# A nanobody against an ATP synthase alpha subunit domain

The target is an ATP synthase alpha subunit C-terminal domain-containing protein from Alphaproteobacteria: MKLELAQYREMAAFAQFGSDLDASTQKLLNRGSKLTELLKQKQFSPMTVAEQVISVFCGVRGYLDDIELKDIAQFESKIIEKCKSEKPEIIESISASGKLEEDTEKLLVEIINEFKKNLN

The starting binder is a nanobody of 118 residues: QVQLVETGGGLVQPGGSLKLSCAASGSISSFVLMGWYRQAPGKQRELVATMYPGVAMISEDSVKGRFTISRDNAKNTVYLQMNSLKPEDTAVYYCNAIRADRGFESYWGQGTQVTVSS

Predicted complex (target, then binder):
């Protein structure tokens, strides 16, 4: 799997020169801006490594690509809350193993997709 | 396998400074996050600061303006500069790193004790 964050930083440097970018490059810059916003902390909120993994997963895998910058913090918070209430095994698995196992990833994707379906 | 090695902890008087370092061993081309957590006696481990390449975030309001996180990308090393230290900063400080390319594996250091006491 590619690391979108490193690619974003390289492309952001090129964007400083004011050239028009193709659609693939613009998508990478858009995803990088969402990852940057995701890492900001607007309010004090303790965050475990499992919650960090969930948060970063959303950004790296493109689930934030269509979320407005102003809504990123709330989206992150609500996805984590939904994991805790409906599928606590997601957080338990990440905490116990220190990684996102394939079966746990599938559950997380289901949570994200369910949440996004109800956004209106 | 990645190992994280913290250095720089110790005993310091209130108002003093310490600089923590966390170096990743082995060849690692992409961490998506590197950062610092701390755990005071009887408390849960809490996020202090985190960083991805070129962007630093401080998550604790009580340390804003006093702590600065930075990264040397060539060495896969993250630093925590701690200034104006207070007794409430006393904790074990843990380095953590997350890789996107190995199922979002997280790695922890062994921790380094920071004690702020007169």

The site is largely helical and hydrophobic, with target Val49, Val53, Val56, Phe57 and Val60 flanked by Leu39 and a loop spanning Gly98 to Leu100. At the start, the binder's CDR1 meets target Val56, CDR2 meets Leu39, and CDR3 reaches both the valines and the loop. Numbering runs sequentially along each chain, without an antibody scheme.

All structures and outcomes here are model predictions, with no experiment behind them. Each variant is built from, and compared with, the best design so far, called the template.

## The three binding loops

How do tyrosine 52 to isoleucine, alanine 100 to serine and phenylalanine 104 to tyrosine rate as a joint change to the binder?

Prediction: harmful, most likely. In the template, binder Tyr52 rests against target Leu39, while binder Phe104 nestles among target Val53, Val56, Phe57, Val60 and Leu100. Binder Ala100 has no stable partner. The variant cannot be placed reliably on the target. Burying a hydroxyl at 104 may be costly, but any of the mutations could contribute.

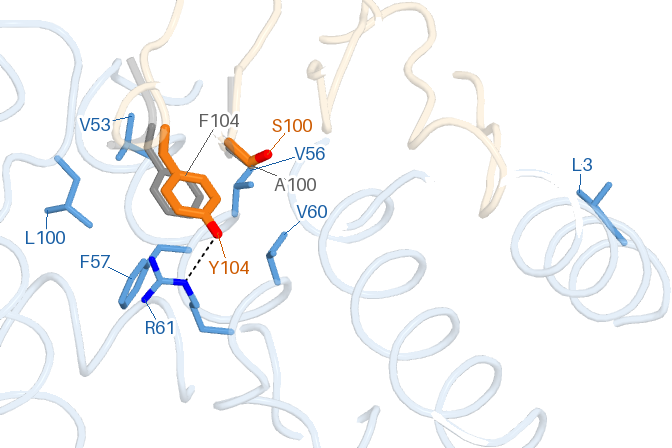
Phenylalanine 104 to tyrosine and alanine 100 to serine, with old side chains gray, new ones orange, and target residues including Val56, Phe57 and Val60 blue. Here and below, any dashes link polar atoms that lie close in one sampled model; the description keeps to bonds found in a majority of the models.

Is complex formation favoured or disfavoured by leucine 33 to isoleucine, tyrosine 52 to phenylalanine and glycine 103 to alanine?

Prediction: neither, so the template stays. The binder shifts, and its residue 33 trades target Gln52 and Val56 for Phe14. Binder Phe52 keeps target Leu39 and adds Phe14 and Val56, while Ala103 preserves the backbone hydrogen bond to target Leu100. Gains and losses appear to cancel.

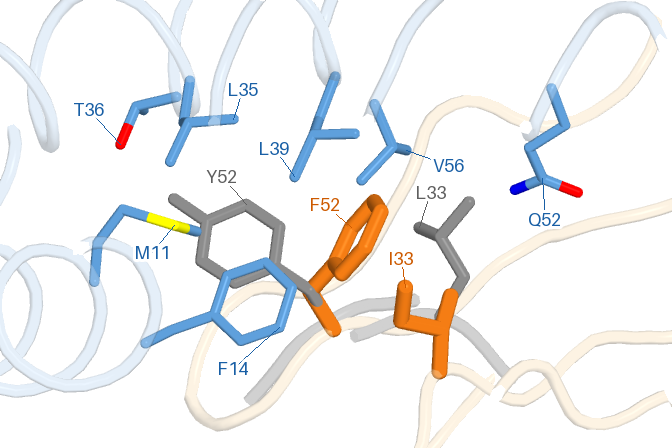
Tyrosine 52 to phenylalanine and leucine 33 to isoleucine, with target Phe14, Leu39, Gln52 and Val56.

If the binder carries phenylalanine 104 to aspartate, does binding get stronger?

Prediction: no, it weakens. The ring that lay among target Val53, Val56, Phe57, Val60 and Leu100 is gone, and no dependable binding arrangement emerges. A short, charged side chain probably fills this pocket poorly and pays heavily for leaving water.

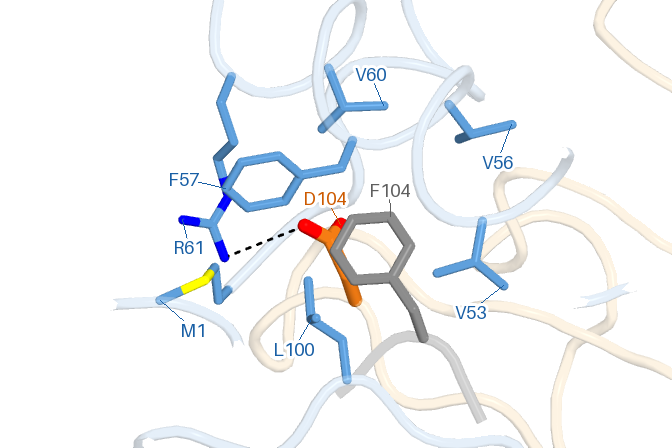
Phenylalanine 104 to aspartate, with target Val53, Val56, Phe57, Val60 and Leu100.

Is the phenylalanine 31 to leucine variant worse at binding than the template?

Prediction: no, they are comparable, and Phe31 stays. Neither side chain at this CDR1 position holds a lasting contact in this pose, which may explain the indifference.

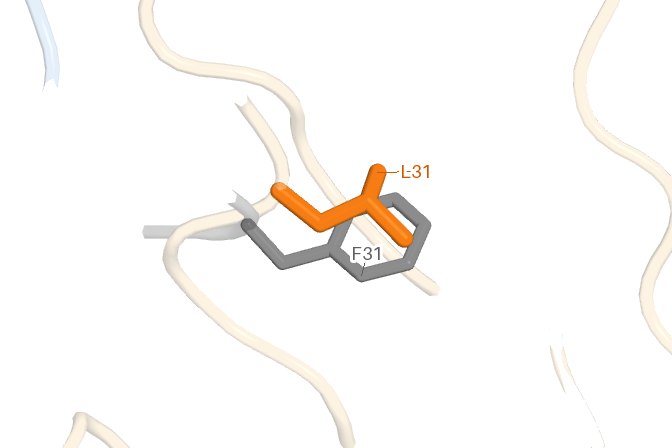
Phenylalanine 31 to leucine, with the old binder laid onto the new pose and no target residue near enough to draw.

## CDR2 and the base of CDR3

How should we rate methionine 57 to phenylalanine together with serine 106 to tyrosine?

Prediction: strongly beneficial, most likely, and this becomes the template. Binder Ser106 reached only target Gly98. Tyr106 keeps that backbone pairing, lays its ring against target Val49, Ile94 and Gly98, and hydrogen bonds to the backbone of Ile94 and Ser95. Binder residue 57 loses target Leu39, while binder Val32 and Tyr52 gain target Phe14. Tyrosine, a broad ring with a polar tip, looks like the main contributor, although the mutations are not tested separately.

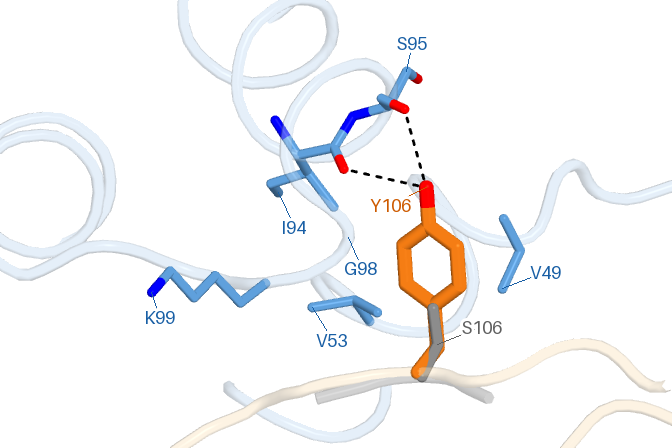
Serine 106 to tyrosine, with target Val49, Ile94, Ser95 and Gly98.

Does glycine 54 to proline favour or disfavour the complex?

Prediction: it strongly disfavours it. Gly54 in the binder's CDR2 only grazes target Glu10, so lost contact hardly explains why the variant has no reliable placement. Proline restricts the backbone and may not suit the loop as it sits in this template.

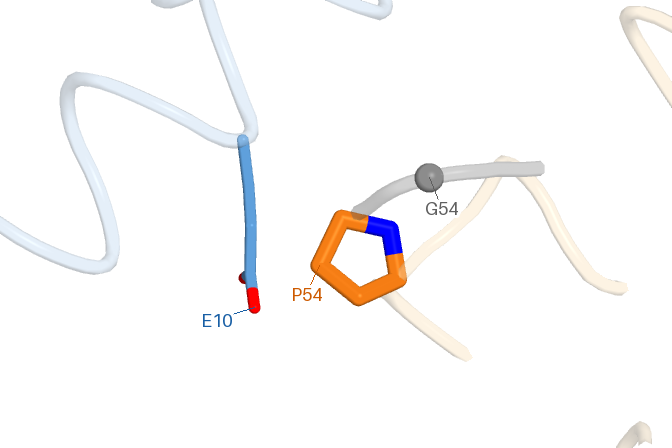
Glycine 54 to proline near target Glu10, with the variant laid onto the earlier design's pose.

Does binding strengthen if glycine 54 to proline comes with valine 55 to phenylalanine?

Prediction: no, it is weaker than the template's. Binder Pro54 finds no regular partner, and Phe55 reaches target Leu28 and Leu29 where valine had no settled contact. But the binder moves, and its Val32 leaves target Phe14, Phe17 and Val56. The new contacts apparently fail to repay those losses.

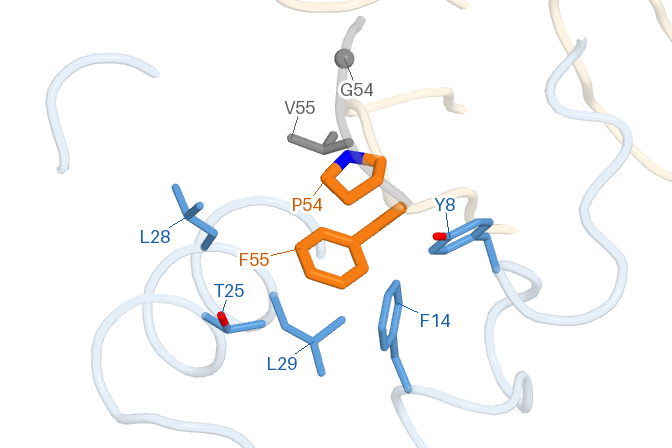
Valine 55 to phenylalanine and glycine 54 to proline, with target Phe14, Leu28 and Leu29 and the old binder laid onto the new pose.

Does the isoleucine 98 to leucine variant bind worse than the template?

Prediction: yes, worse. Binder Ile98 touches target Val49, Gln52 and Val53, whereas leucine touches Val53 and Val56. Binder Leu33 also loses target Leu39 and Val56. Moving the side chain's branch point seems to unsettle nearby packing, even with size unchanged.

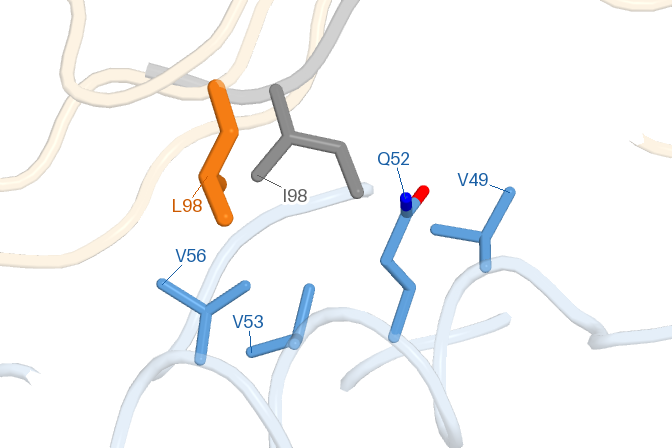
Isoleucine 98 to leucine, with target Val49, Gln52, Val53 and Val56.

## CDR2 and the length of CDR3

How does the combination of tyrosine 52 to histidine, phenylalanine 57 to tryptophan and glycine 103 to asparagine rate?

Prediction: beneficial, most likely, and all three enter the template. Binder His52 merely brushes target Thr36, giving up tyrosine's hydrogen bond there and its contacts with Phe14 and Leu39. Two previously unengaged binder positions join in: Trp57 lies against target Leu39 and hydrogen bonds to its backbone, and Asn103 pairs backbones with target Leu100. Tryptophan offers a ring NH that phenylalanine lacks, which may help, but the gain belongs to the set.

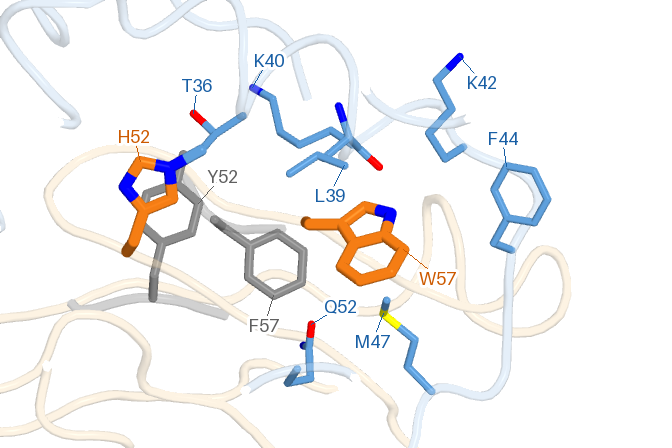
Tyrosine 52 to histidine and phenylalanine 57 to tryptophan, with target Thr36, Leu39 and Lys42.

Is complex formation favoured or disfavoured by alanine 100 to leucine in the binder?

Prediction: favoured, and the mutation is carried forward. Alanine touched target Val60, while the longer leucine spans target Phe14 and Val56, plausibly burying more hydrophobic surface. The pose adjusts, bringing the binder's framework Glu46 against target Pro46 and its Leu47 into a backbone hydrogen bond with target Met47.

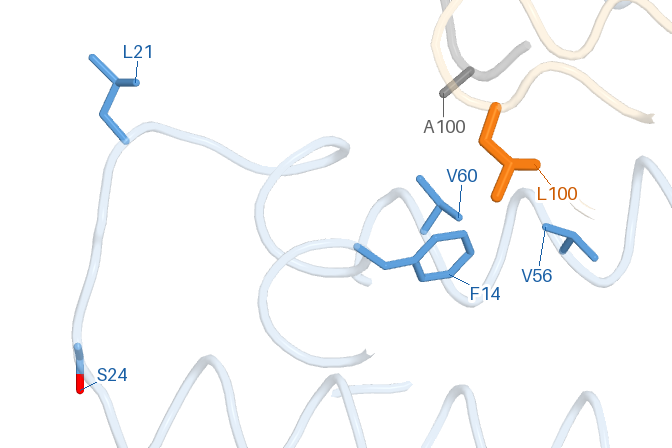
Alanine 100 to leucine, with target Phe14, Val56 and Val60.

If this template takes glycine 54 to proline and tryptophan 57 to phenylalanine, does it bind more strongly?

Prediction: no, binding stays about the same, and neither is kept. Both binder positions are now peripheral: Gly54 and Trp57 skim target Gln7, and after a shift Pro54 skims target Arg9 while binder Phe57 has no fixed partner. The cost of proline thus seems to depend on its surroundings.

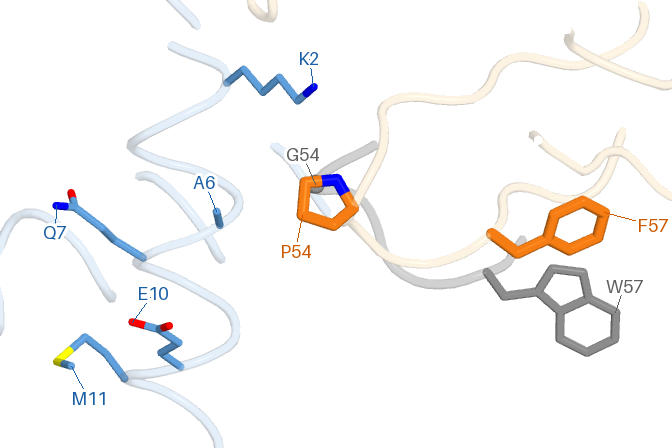
Tryptophan 57 to phenylalanine and glycine 54 to proline, with target Gln7, Glu10 and Met11.

Is a variant with isoleucine 58 to proline, asparagine 103 to threonine and tyrosine 106 to leucine worse than the template?

Prediction: yes, far worse. Binder Leu106 retains target Val49 and Gly98 but loses Val53, Ile94 and the hydrogen bonds to the Ile94 and Ser95 backbone. Binder Thr103 still pairs with target Leu100, and Pro58 loses only a faint touch on target Gln43. Losing tyrosine is the likeliest cause, though proline could also distort the backbone.

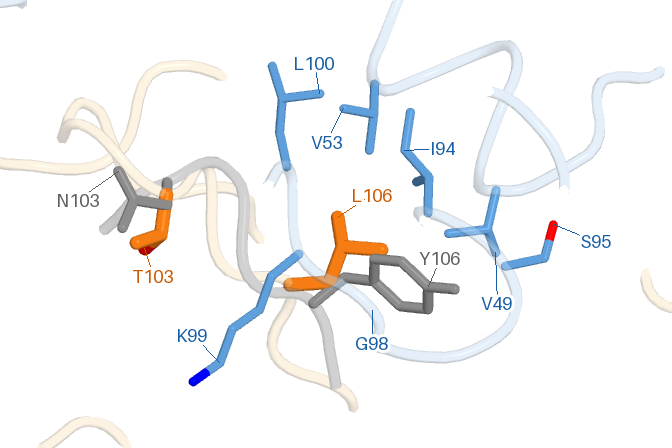
Tyrosine 106 to leucine and asparagine 103 to threonine, with target Val49, Ile94, Ser95, Gly98 and Leu100.

How does asparagine 103 to serine rate as a modification?

Prediction: neutral, most likely, so Asn103 remains. Both residues bond to target Leu100 through the main chain, which probably leaves the side chain little to do.

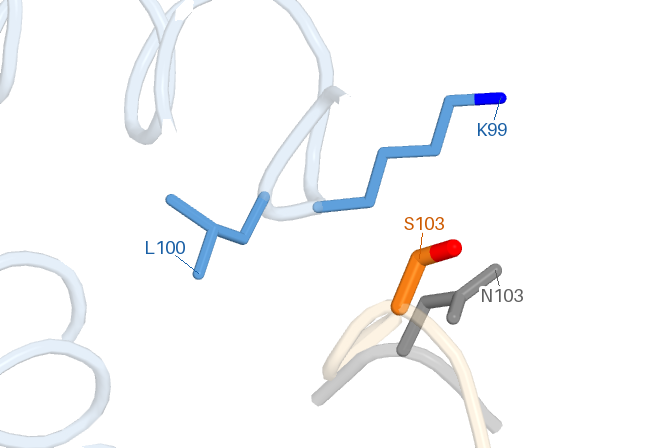
Asparagine 103 to serine, with target Lys99 and Leu100.

Do serine 30 to asparagine, valine 55 to phenylalanine and tryptophan 57 to phenylalanine favour or disfavour the complex?

Prediction: neither, and the template stands. Binder residue 30 remains unengaged, residue 55 swaps target Leu39 for Thr36, and residue 57 exchanges a glancing contact with target Gln7 for equally light ones with Leu39 and Lys40. This edge appears tolerant.

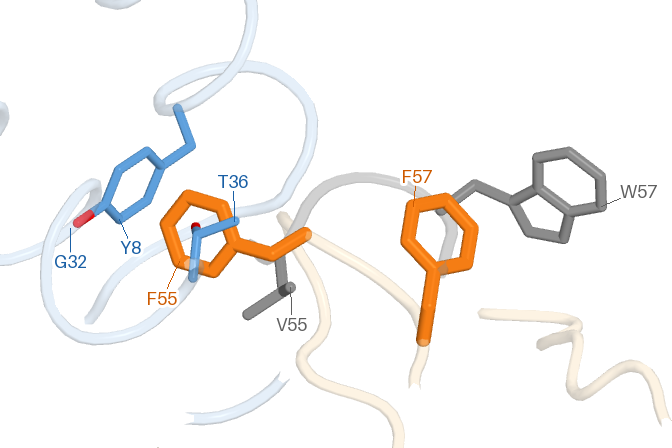
Tryptophan 57 to phenylalanine and valine 55 to phenylalanine, with target Tyr8, Gly32 and Thr36 and the old binder laid onto the new pose.

## CDR3 and CDR1 against the helices

Would isoleucine 98 to tryptophan with phenylalanine 104 to valine strengthen binding?

Prediction: no, it weakens greatly. Binder Ile98 and Phe104 both meet target Val53 in the template, and the variant cannot be positioned with confidence. Tryptophan may crowd the helix while valine underfills the pocket, suggesting that hydrophobicity needs the matching shape.

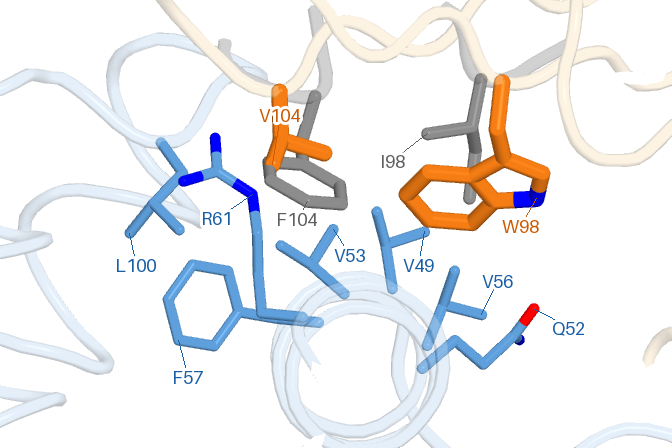
Phenylalanine 104 to valine and isoleucine 98 to tryptophan, with target Val53, Val56, Phe57 and Leu100.

Is the phenylalanine 31 to tyrosine variant a poorer binder than the template?

Prediction: no, they are comparable, and the template is retained. Binder Phe31 now lies against target Phe14 and Phe17, whereas Tyr31 only just reaches Ala13. Binder Glu60 gains target Gln43, but the contacts do not clearly explain why losing the aromatic packing costs so little.

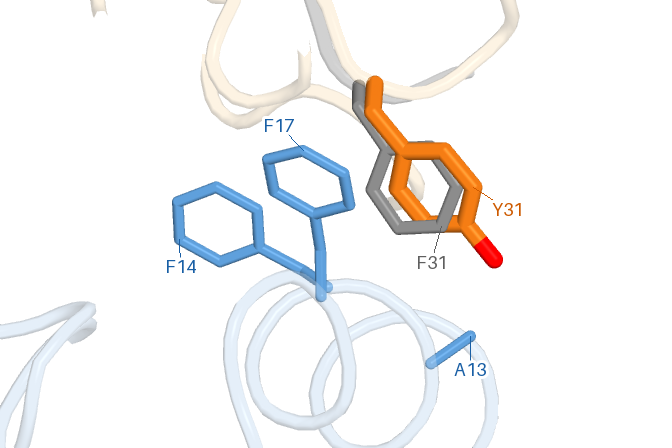
Phenylalanine 31 to tyrosine, with target Ala13, Phe14 and Phe17.

## The whole interface

The best design carries tyrosine 52 to histidine, methionine 57 to tryptophan, alanine 100 to leucine, glycine 103 to asparagine and serine 106 to tyrosine. It is predicted to bind far better than the start, with a confidently modelled interface.

Its sequence is: QVQLVETGGGLVQPGGSLKLSCAASGSISSFVLMGWYRQAPGKQRELVATMHPGVAWISEDSVKGRFTISRDNAKNTVYLQMNSLKPEDTAVYYCNAIRLDRNFEYYWGQGTQVTVSS

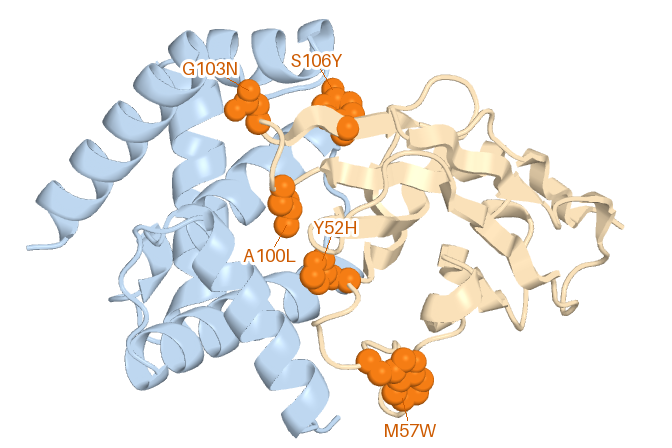
The final complex, with the target pale blue, the binder pale orange and side chains that differ from the start as orange spheres.

What does this target want? The predictions favour an interface carried by CDR3. They favour phenylalanine at binder 104 for the pocket around target Val56 and Phe57, and tyrosine at binder 106 to cover target Val49 and reach the Ile94 and Ser95 backbone. Isoleucine suits binder 98, against target Val53, and leucine suits binder 100, bridging target Phe14 and Val56.

Binder 103 contributes through its backbone and accepts several side chains, and binder 31 and 57 also allow some latitude. In support, the binder's Leu33, His52 and Val55 cover target Leu39, while its framework Tyr37 and Trp108 meet target Val49.

The predictions disfavour aspartate at binder 104 and leucine at 98, and make proline at 54 a risk with no evident reward. Tyrosine or valine at 104, tryptophan at 98, proline at 58 and leucine at 106 also deserve caution, although each appears only alongside other mutations.